Mutating a minibinder against a MarR family transcriptional regulator from Acidimicrobiales

Target sequence: MDDHSADDVDLSTSADIDRLRVALIRVSRRIRTQARGDFSPSQLAVLGTIINHEPLTNSEIAEREHVRASTTSKIVDTLERAGLVRRTPDPDDRRRVQISVTDDGQVYADEVRAAGRTWLARQLEALDAGDVAIIGAAVPALERLLIGEPD

Starting binder sequence: GEEEERVRREVFELYEEDMEDAYEDFIMDYENINGDDDDDDDDDDDVEAELEALVAAFMEYMIDLMLYARDELRRRLRALR

Backbone model:
Amino acid sequence: MDDHSADDVDLSTSADIDRLRVALIRVSRRIRTQARGDFSPSQLAVLGTIINHEPLTNSEIAEREHVRASTTSKIVDTLERAGLVRRTPDPDDRRRVQISVTDDGQVYADEVRAAGRTWLARQLEALDAGDVAIIGAAVPALERLLIGEPD
Amino acid sequence: GEEEERVRREVFELYEEDMEDAYEDFIMDYENINGDDDDDDDDDDDVEAELEALVAAFMEYMIDLMLYARDELRRRLRALR
């Protein structure tokens, strides 16, 4: 006999682990879509990688994103046409092209983060105080799940 | 009955936006990989592999959403009794 309530999640079963996984994915996607604009998830991921690790070559971006260099080049073209990134020659090897974020690209990324933060704050305001406390208490544990992960 | 139909509609609405957003993301990422030009430098097997991975990830998420909607519907219909 299974007595399944919506609030009875103990994370000891594959189904409960999947429920957590899907909940995390859905919230993450909802945060991102609040400021989507005209860019895909892959395009925003590339922009974020450039911001965090600039300057990068196309091959270095492709390695970090686990995609082909040609796919990366198309994404960088789109970001460059939008004015969010720029290509410049490597000062030590003019045949190498380095990619970095522009001032507009940094502003855009900041706006995306702010929009997602604003949406999340509104969702938290709509929850019971007990639920908000549970979510807040879970944050350090979630952060510990990532300890030891490579960059 | 009327209550069951309302519950079915409400559950669908909870997941509809997520499904539409995922489809839009999928289409945009598909276009990034498949492009509009023939690129002589690309290996067809490499393009196919990236597209297959994208399709698999998209289908997995859509299945996740459908299963969670089904389970939510079951929970709400059970609560009507």

All structures and binding outcomes here are computed predictions, not laboratory measurements.

1. The starting design is the first baseline. Its Asp46, in helix 2, grazes the target's Arg68. Does D46L impair predicted binding? No, binding is left about intact. Leucine packs against Arg68, while binder Asn32 loses contact with target Ile75. The acid seems dispensable, but the baseline stays.

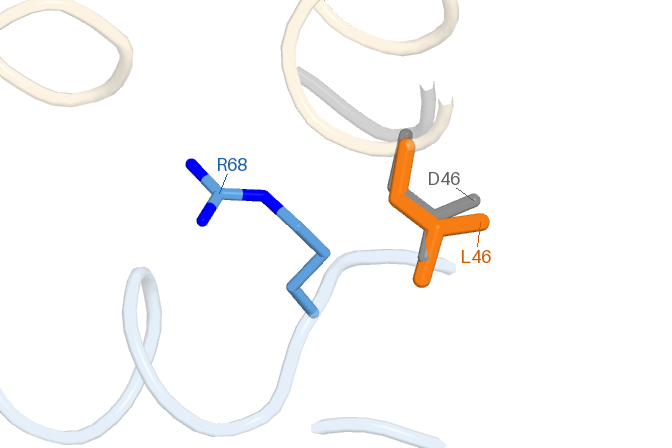
D46L beside target Arg68, with the old side chain gray, the new one orange and target residues blue. Dashes in these pictures mark polar contacts in a single prediction; the discussion ignores those that don't recur across predictions.

2. Binder Glu60, in helix 2, has no consistent contact with the target. Is E60I bad news for predicted binding? No, it is neutral news. Isoleucine finds no partner either, which probably explains the tolerance, and is not kept.

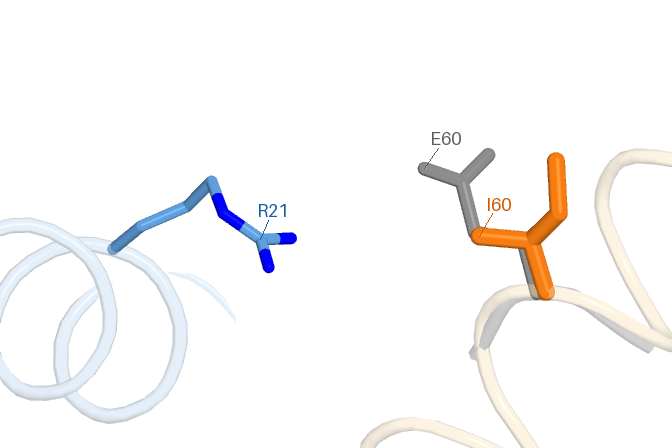
E60I with target Arg21.

3. Binder Tyr61, in helix 2, rests against target Ile25, Arg26 and Arg29. Is the Y61N design predicted to bind more strongly than the baseline, or more weakly? Far more weakly, and it is dropped. No reliable bound arrangement emerges. Small, polar asparagine probably cannot replace a ring that covers isoleucine and the hydrocarbon stems of arginines.

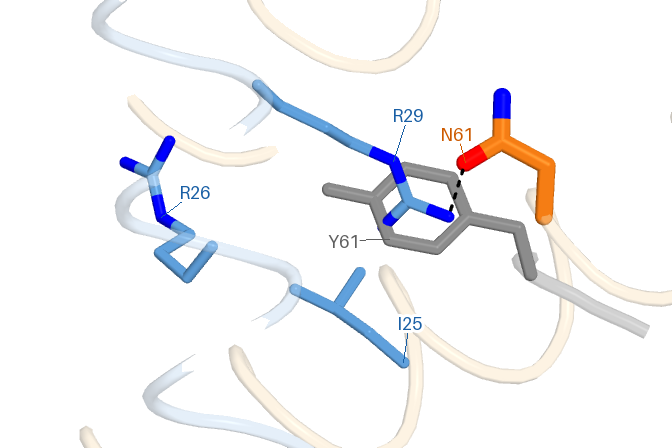
Y61N with target Ile25, Arg26 and Arg29.

4. Binder Asp29, in helix 1, hydrogen-bonds to target Ser40 and Ser42. Does D29I weaken or strengthen the modelled association? It weakens it greatly and is discarded. The binder's placement becomes uncertain, plausibly because isoleucine's side chain cannot accept hydrogen bonds from the serines.

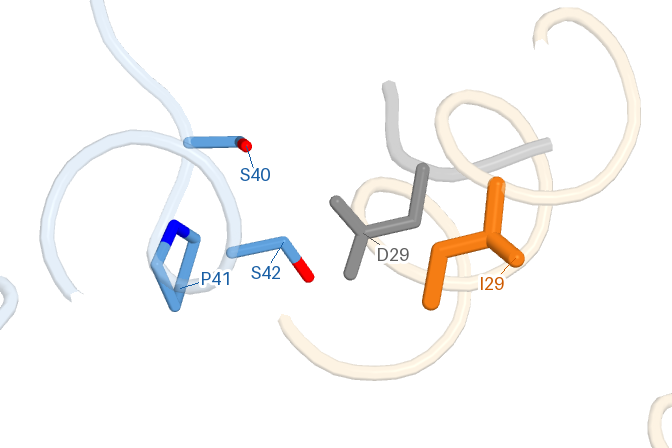
D29I with target Ser40, Pro41 and Ser42.

5. Binder Glu24, in helix 1, only brushes target Arg36. Does E24Q enhance predicted binding? No, binding is essentially unaltered. Glutamine makes no lasting contact, suggesting that this charge contributes little. The baseline stands.

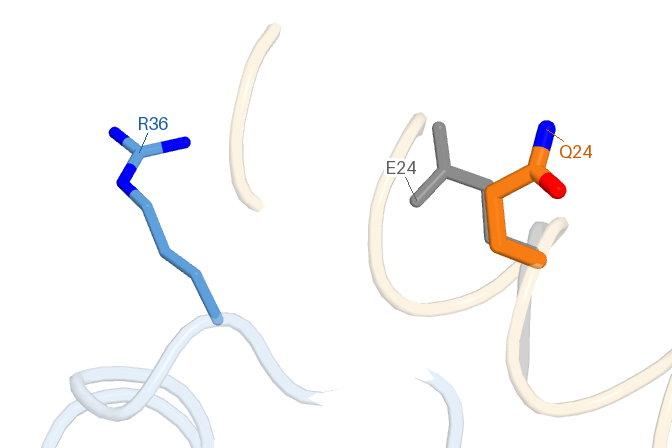
E24Q near target Arg36.

6. Binder Glu50, in helix 2, lies against target Val67 and Arg68, forms a salt bridge with Arg68, and hydrogen-bonds to its backbone and to Thr71. Does E50S impair predicted binding? No, it improves binding and gives a new baseline. Serine hydrogen-bonds to target Ser70 and Thr71, while binder Asn32 shifts toward target Lys74 and Thr78. A short polar side chain may let this region settle better, despite the lost salt bridge.

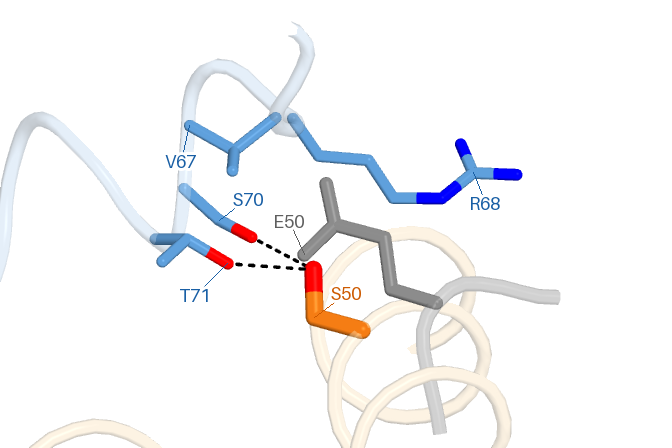
E50S with target Val67, Arg68, Ser70 and Thr71.

7. Binder Asn32, in helix 1, now leans on target Lys74 and hydrogen-bonds to Thr78. Is N32D bad news for predicted binding? Yes, binding suffers, so asparagine stays. Aspartate bonds to target Ser40 and Gln43 instead, and binder Asp46 and Ser50 lose their hydrogen bonds to target Ser70. Replacing an amide with an acid that cannot donate hydrogen bonds may unsettle this patch.

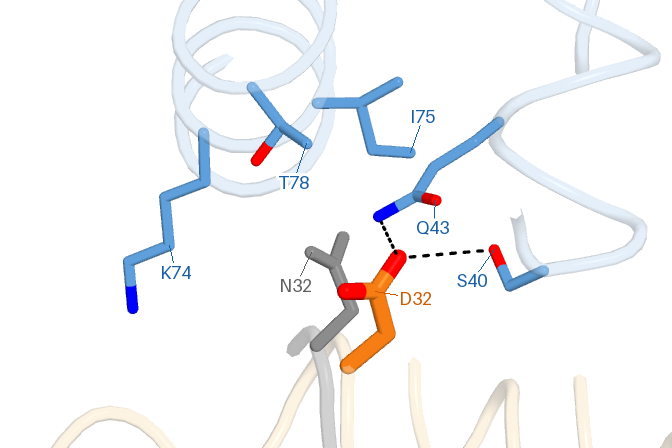
N32D with target Ser40, Gln43, Lys74, Ile75 and Thr78.

8. Binder Arg75, in helix 2, sits against target Arg19, pairing like charges. Which better describes the R75Q design in the model, a stronger binder or a weaker one? A much weaker one, and it is dropped. No dependable complex is predicted. Arginines can stack despite their charges, so lost packing may matter, but the contacts do not explain so large a fall.

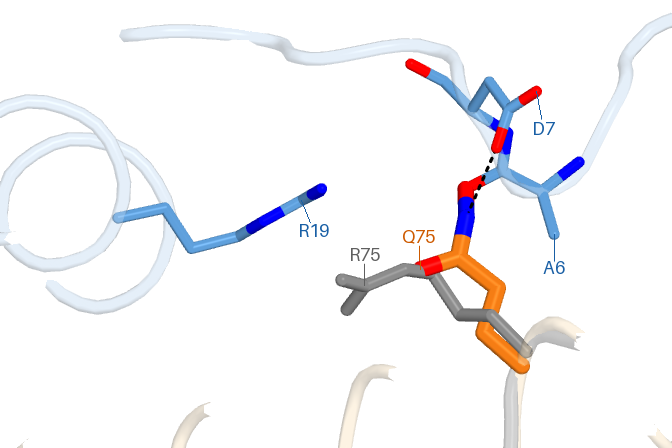
R75Q with target Ala6, Asp7 and Arg19.

9. Binder Val47, in helix 2, makes glancing contact with target Ser70. Does V47E weaken or strengthen the predicted association? It weakens it, so valine remains. Glutamate finds no steady partner, and binder Asn32 and Ile33 lose contacts with target Lys74, Thr78 and Thr71. Another charge beside the binder's acidic loop may disturb the local fit.

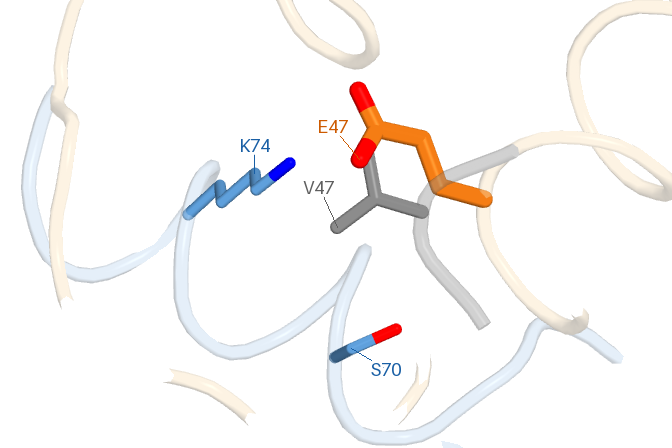
V47E with target Ser70 and Lys74.

10. Binder Leu14, in helix 1, skims target Arg26 and Arg30. Does L14N enhance predicted binding? Yes, and this design becomes the baseline. Asn14 makes a hydrogen bond involving backbone with Arg30. Binder Tyr68 gains packing against target Ala23 and Arg26, while binder Tyr15 leaves Arg26. The benefit may come from this rearrangement more than from the amide itself.

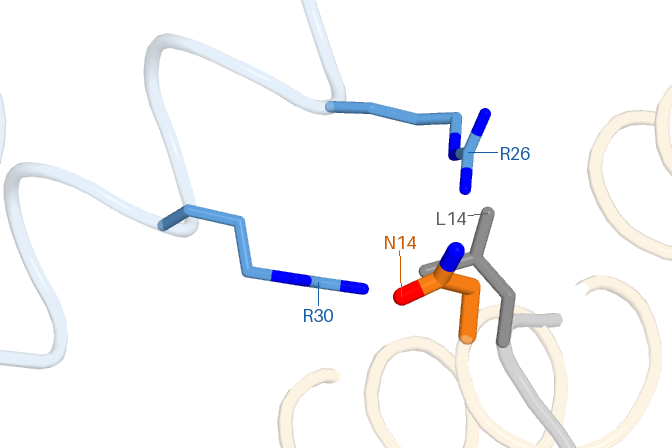
L14N with target Arg26 and Arg30.

11. In this baseline, binder Asp29 hydrogen-bonds to target Ser40. Does D29M impair predicted binding? Yes, severely, and aspartate is retained. The binder again has no trustworthy placement. Flexible methionine fares as poorly as branched isoleucine, suggesting a need for aspartate's polar group.

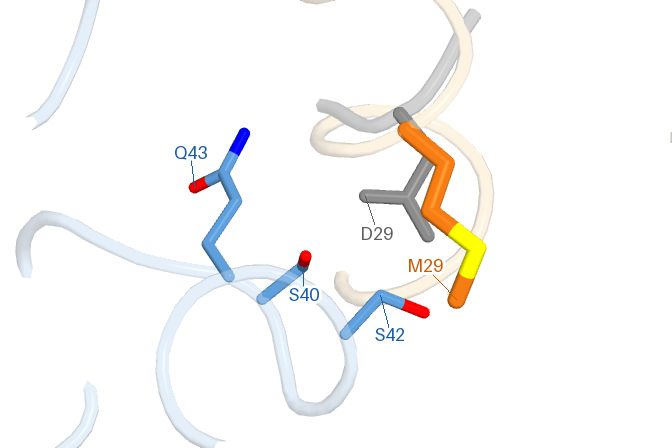
D29M, laid onto the earlier design's pose, with target Ser40, Ser42 and Gln43.

12. Binder Glu72, in helix 2, has only slight contact with target Arg26. Is E72Q bad news for predicted binding? Yes, binding suffers greatly, and the baseline holds. Glutamine has no consistent target contact. Longer-range attraction to the target's arginines may be lost, though direct contacts cannot account for the size of the effect.

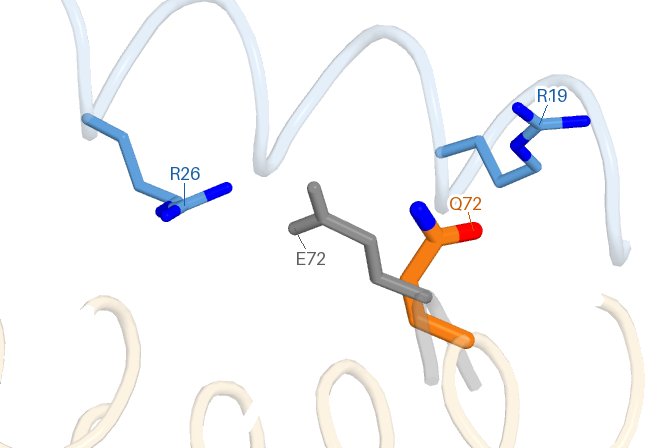
E72Q with target Arg19 and Arg26.

13. Binder Tyr68, in helix 2, spreads across target Arg19, Val22, Ala23 and Arg26. Is the Y68L design expected to be a stronger binder than the baseline, or a weaker one? A far weaker one, so tyrosine stays. Leucine still meets Arg19 and Val22 but misses Ala23 and Arg26, implying that the ring's breadth and reach matter.

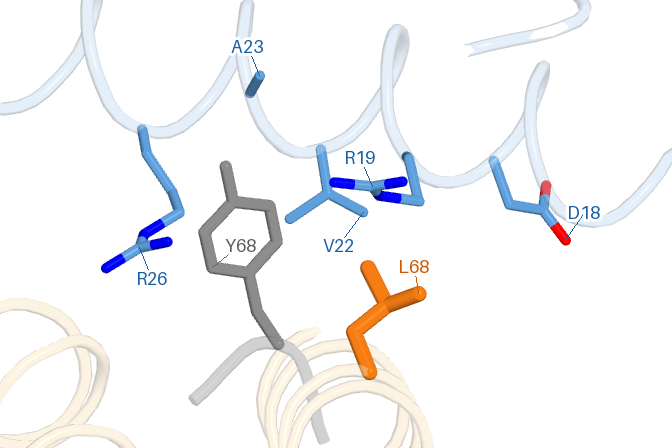
Y68L with target Asp18, Arg19, Val22, Ala23 and Arg26.

14. Binder Leu65, in helix 2, rests on target Arg26. Does L65M weaken or strengthen the modelled association? It does neither appreciably, and is not adopted. Methionine packs against target Val22 instead, with gains and losses elsewhere. A similarly sized nonpolar side chain appears to serve equally well.

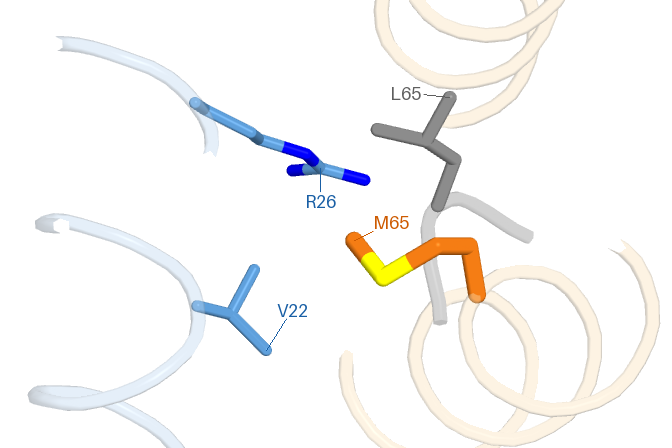
L65M with target Val22 and Arg26.

15. Binder Asp21, in helix 1, lies at the fringe of target Arg30, Thr33 and Arg36. Does D21I enhance predicted binding? Yes, and it is carried into a new baseline. Isoleucine nestles against target Arg29 and Thr33. Covering an arginine stem and threonine's methyl group probably offers more than a loosely placed acid.

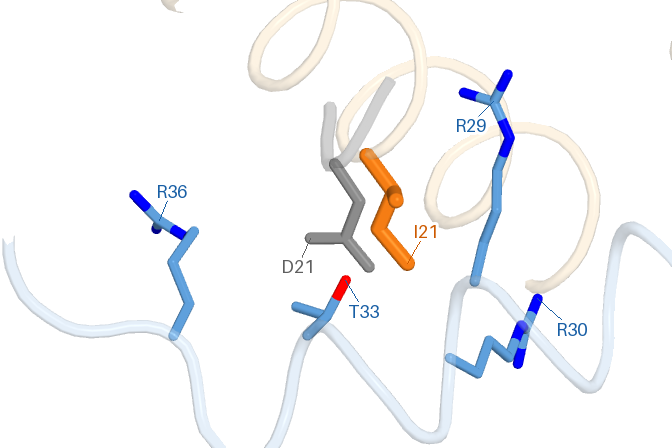
D21I with target Arg29, Arg30, Thr33 and Arg36.

16. Binder Asp46 now packs and forms a salt bridge with target Arg68, and hydrogen-bonds to Ser70. Does D46E impair predicted binding? No, binding is about the same. Glutamate preserves these interactions, so the extra length seems easily accommodated. The baseline is unchanged.

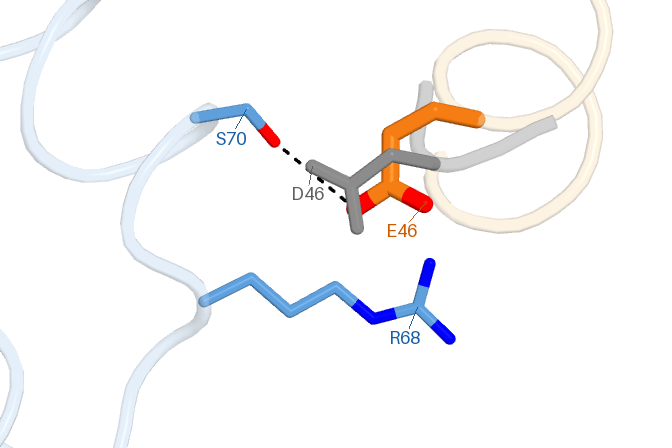
D46E with target Arg68 and Ser70.

17. Binder Asp42, in the loop between the helices, forms a salt bridge with target Lys74. Is D42N bad news for predicted binding? No, it makes little difference, and is not carried forward. Asparagine holds no steady contact, so the bridge seems to add little, perhaps because the loop is mobile and exposed to water.

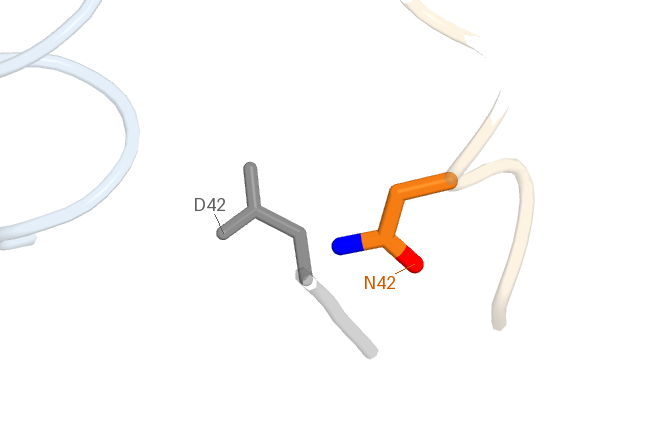
D42N, with the old binder laid onto the new pose and no target residue close enough to draw.

18. Binder Leu65 still lies against target Arg26. Which better describes the L65Q design in the model, a stronger binder than the baseline or a weaker one? A weaker one, so leucine remains. Glutamine hydrogen-bonds to Arg26, but binder Asp18 trades its salt bridge with that arginine for one with target Arg29, and binder Asn14 and Glu17 lose contacts with target Arg30. Since methionine was tolerated, this position seems to prefer nonpolar packing.

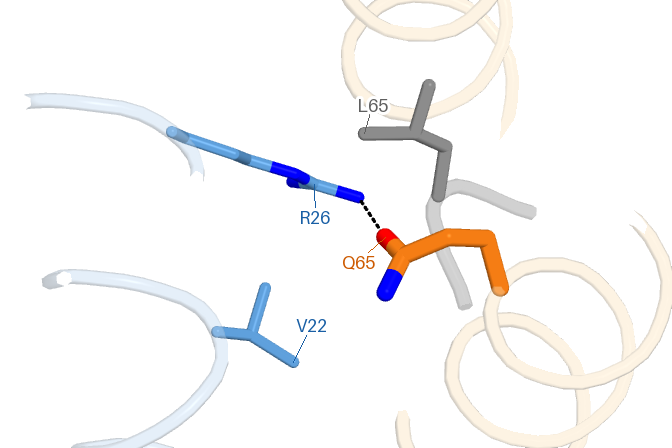
L65Q with target Val22 and Arg26.

19. Binder Met28, in helix 1, lies across target Arg36, Phe39 and Ser40. Does M28P weaken or strengthen the predicted association? It weakens it and is set aside. Proline reaches only Ser40. Its short ring gives up packing and probably distorts the helix too, and the two effects cannot be separated here.

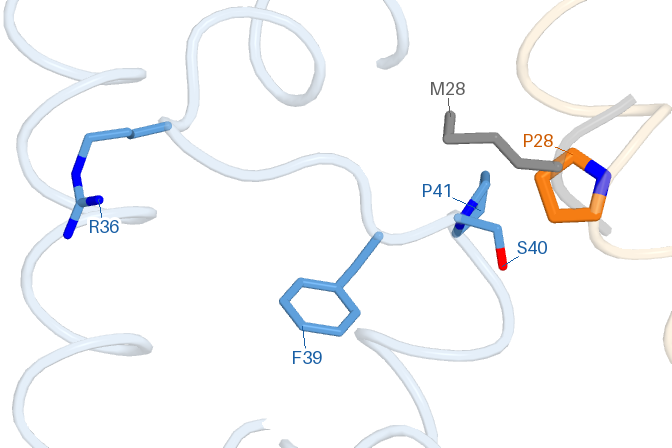
M28P with target Arg36, Phe39, Ser40 and Pro41.

The best design overall carries E50S, L14N and D21I. It is predicted to bind far better than the starting design, with a confidently modelled interface.

Final binder sequence: GEEEERVRREVFENYEEDMEIAYEDFIMDYENINGDDDDDDDDDDDVEASLEALVAAFMEYMIDLMLYARDELRRRLRALR

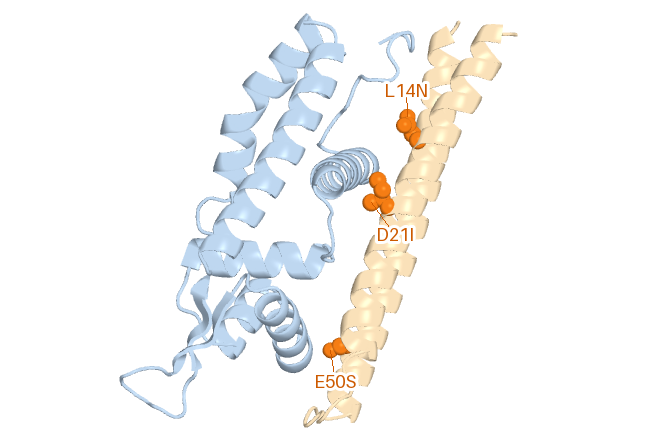
The final complex, with the target pale blue, the binder pale orange and side chains that differ from the start as orange spheres.

Against this target, the predictions favor covering its arginine-rich helix with broad aromatic and nonpolar side chains. On the binder, that means tyrosine at 61 and 68, leucine or methionine at 65, and isoleucine at 21, with Met28 reaching the target loop around Phe39. Binder Glu17, Asp18 and Asp25 supply salt bridges to target Arg26, Arg29, Arg30 and Arg32, though they were never mutated.

At the binder's polar sites, the predictions favor aspartate at 29 for target Ser40 and Ser42, asparagine at 32 for target Thr78, a short serine at 50 for target Thr71, and asparagine over leucine at 14. They also favor keeping binder Glu72 and Arg75, for reasons the contacts leave unclear. Binder positions 24, 42, 46 and 60 tolerate the mutations tried.

The changes to avoid, by these predictions, are shrinking either of those tyrosines, making position 29 nonpolar or 65 polar, adding an acid at 32 or 47, and putting proline at 28.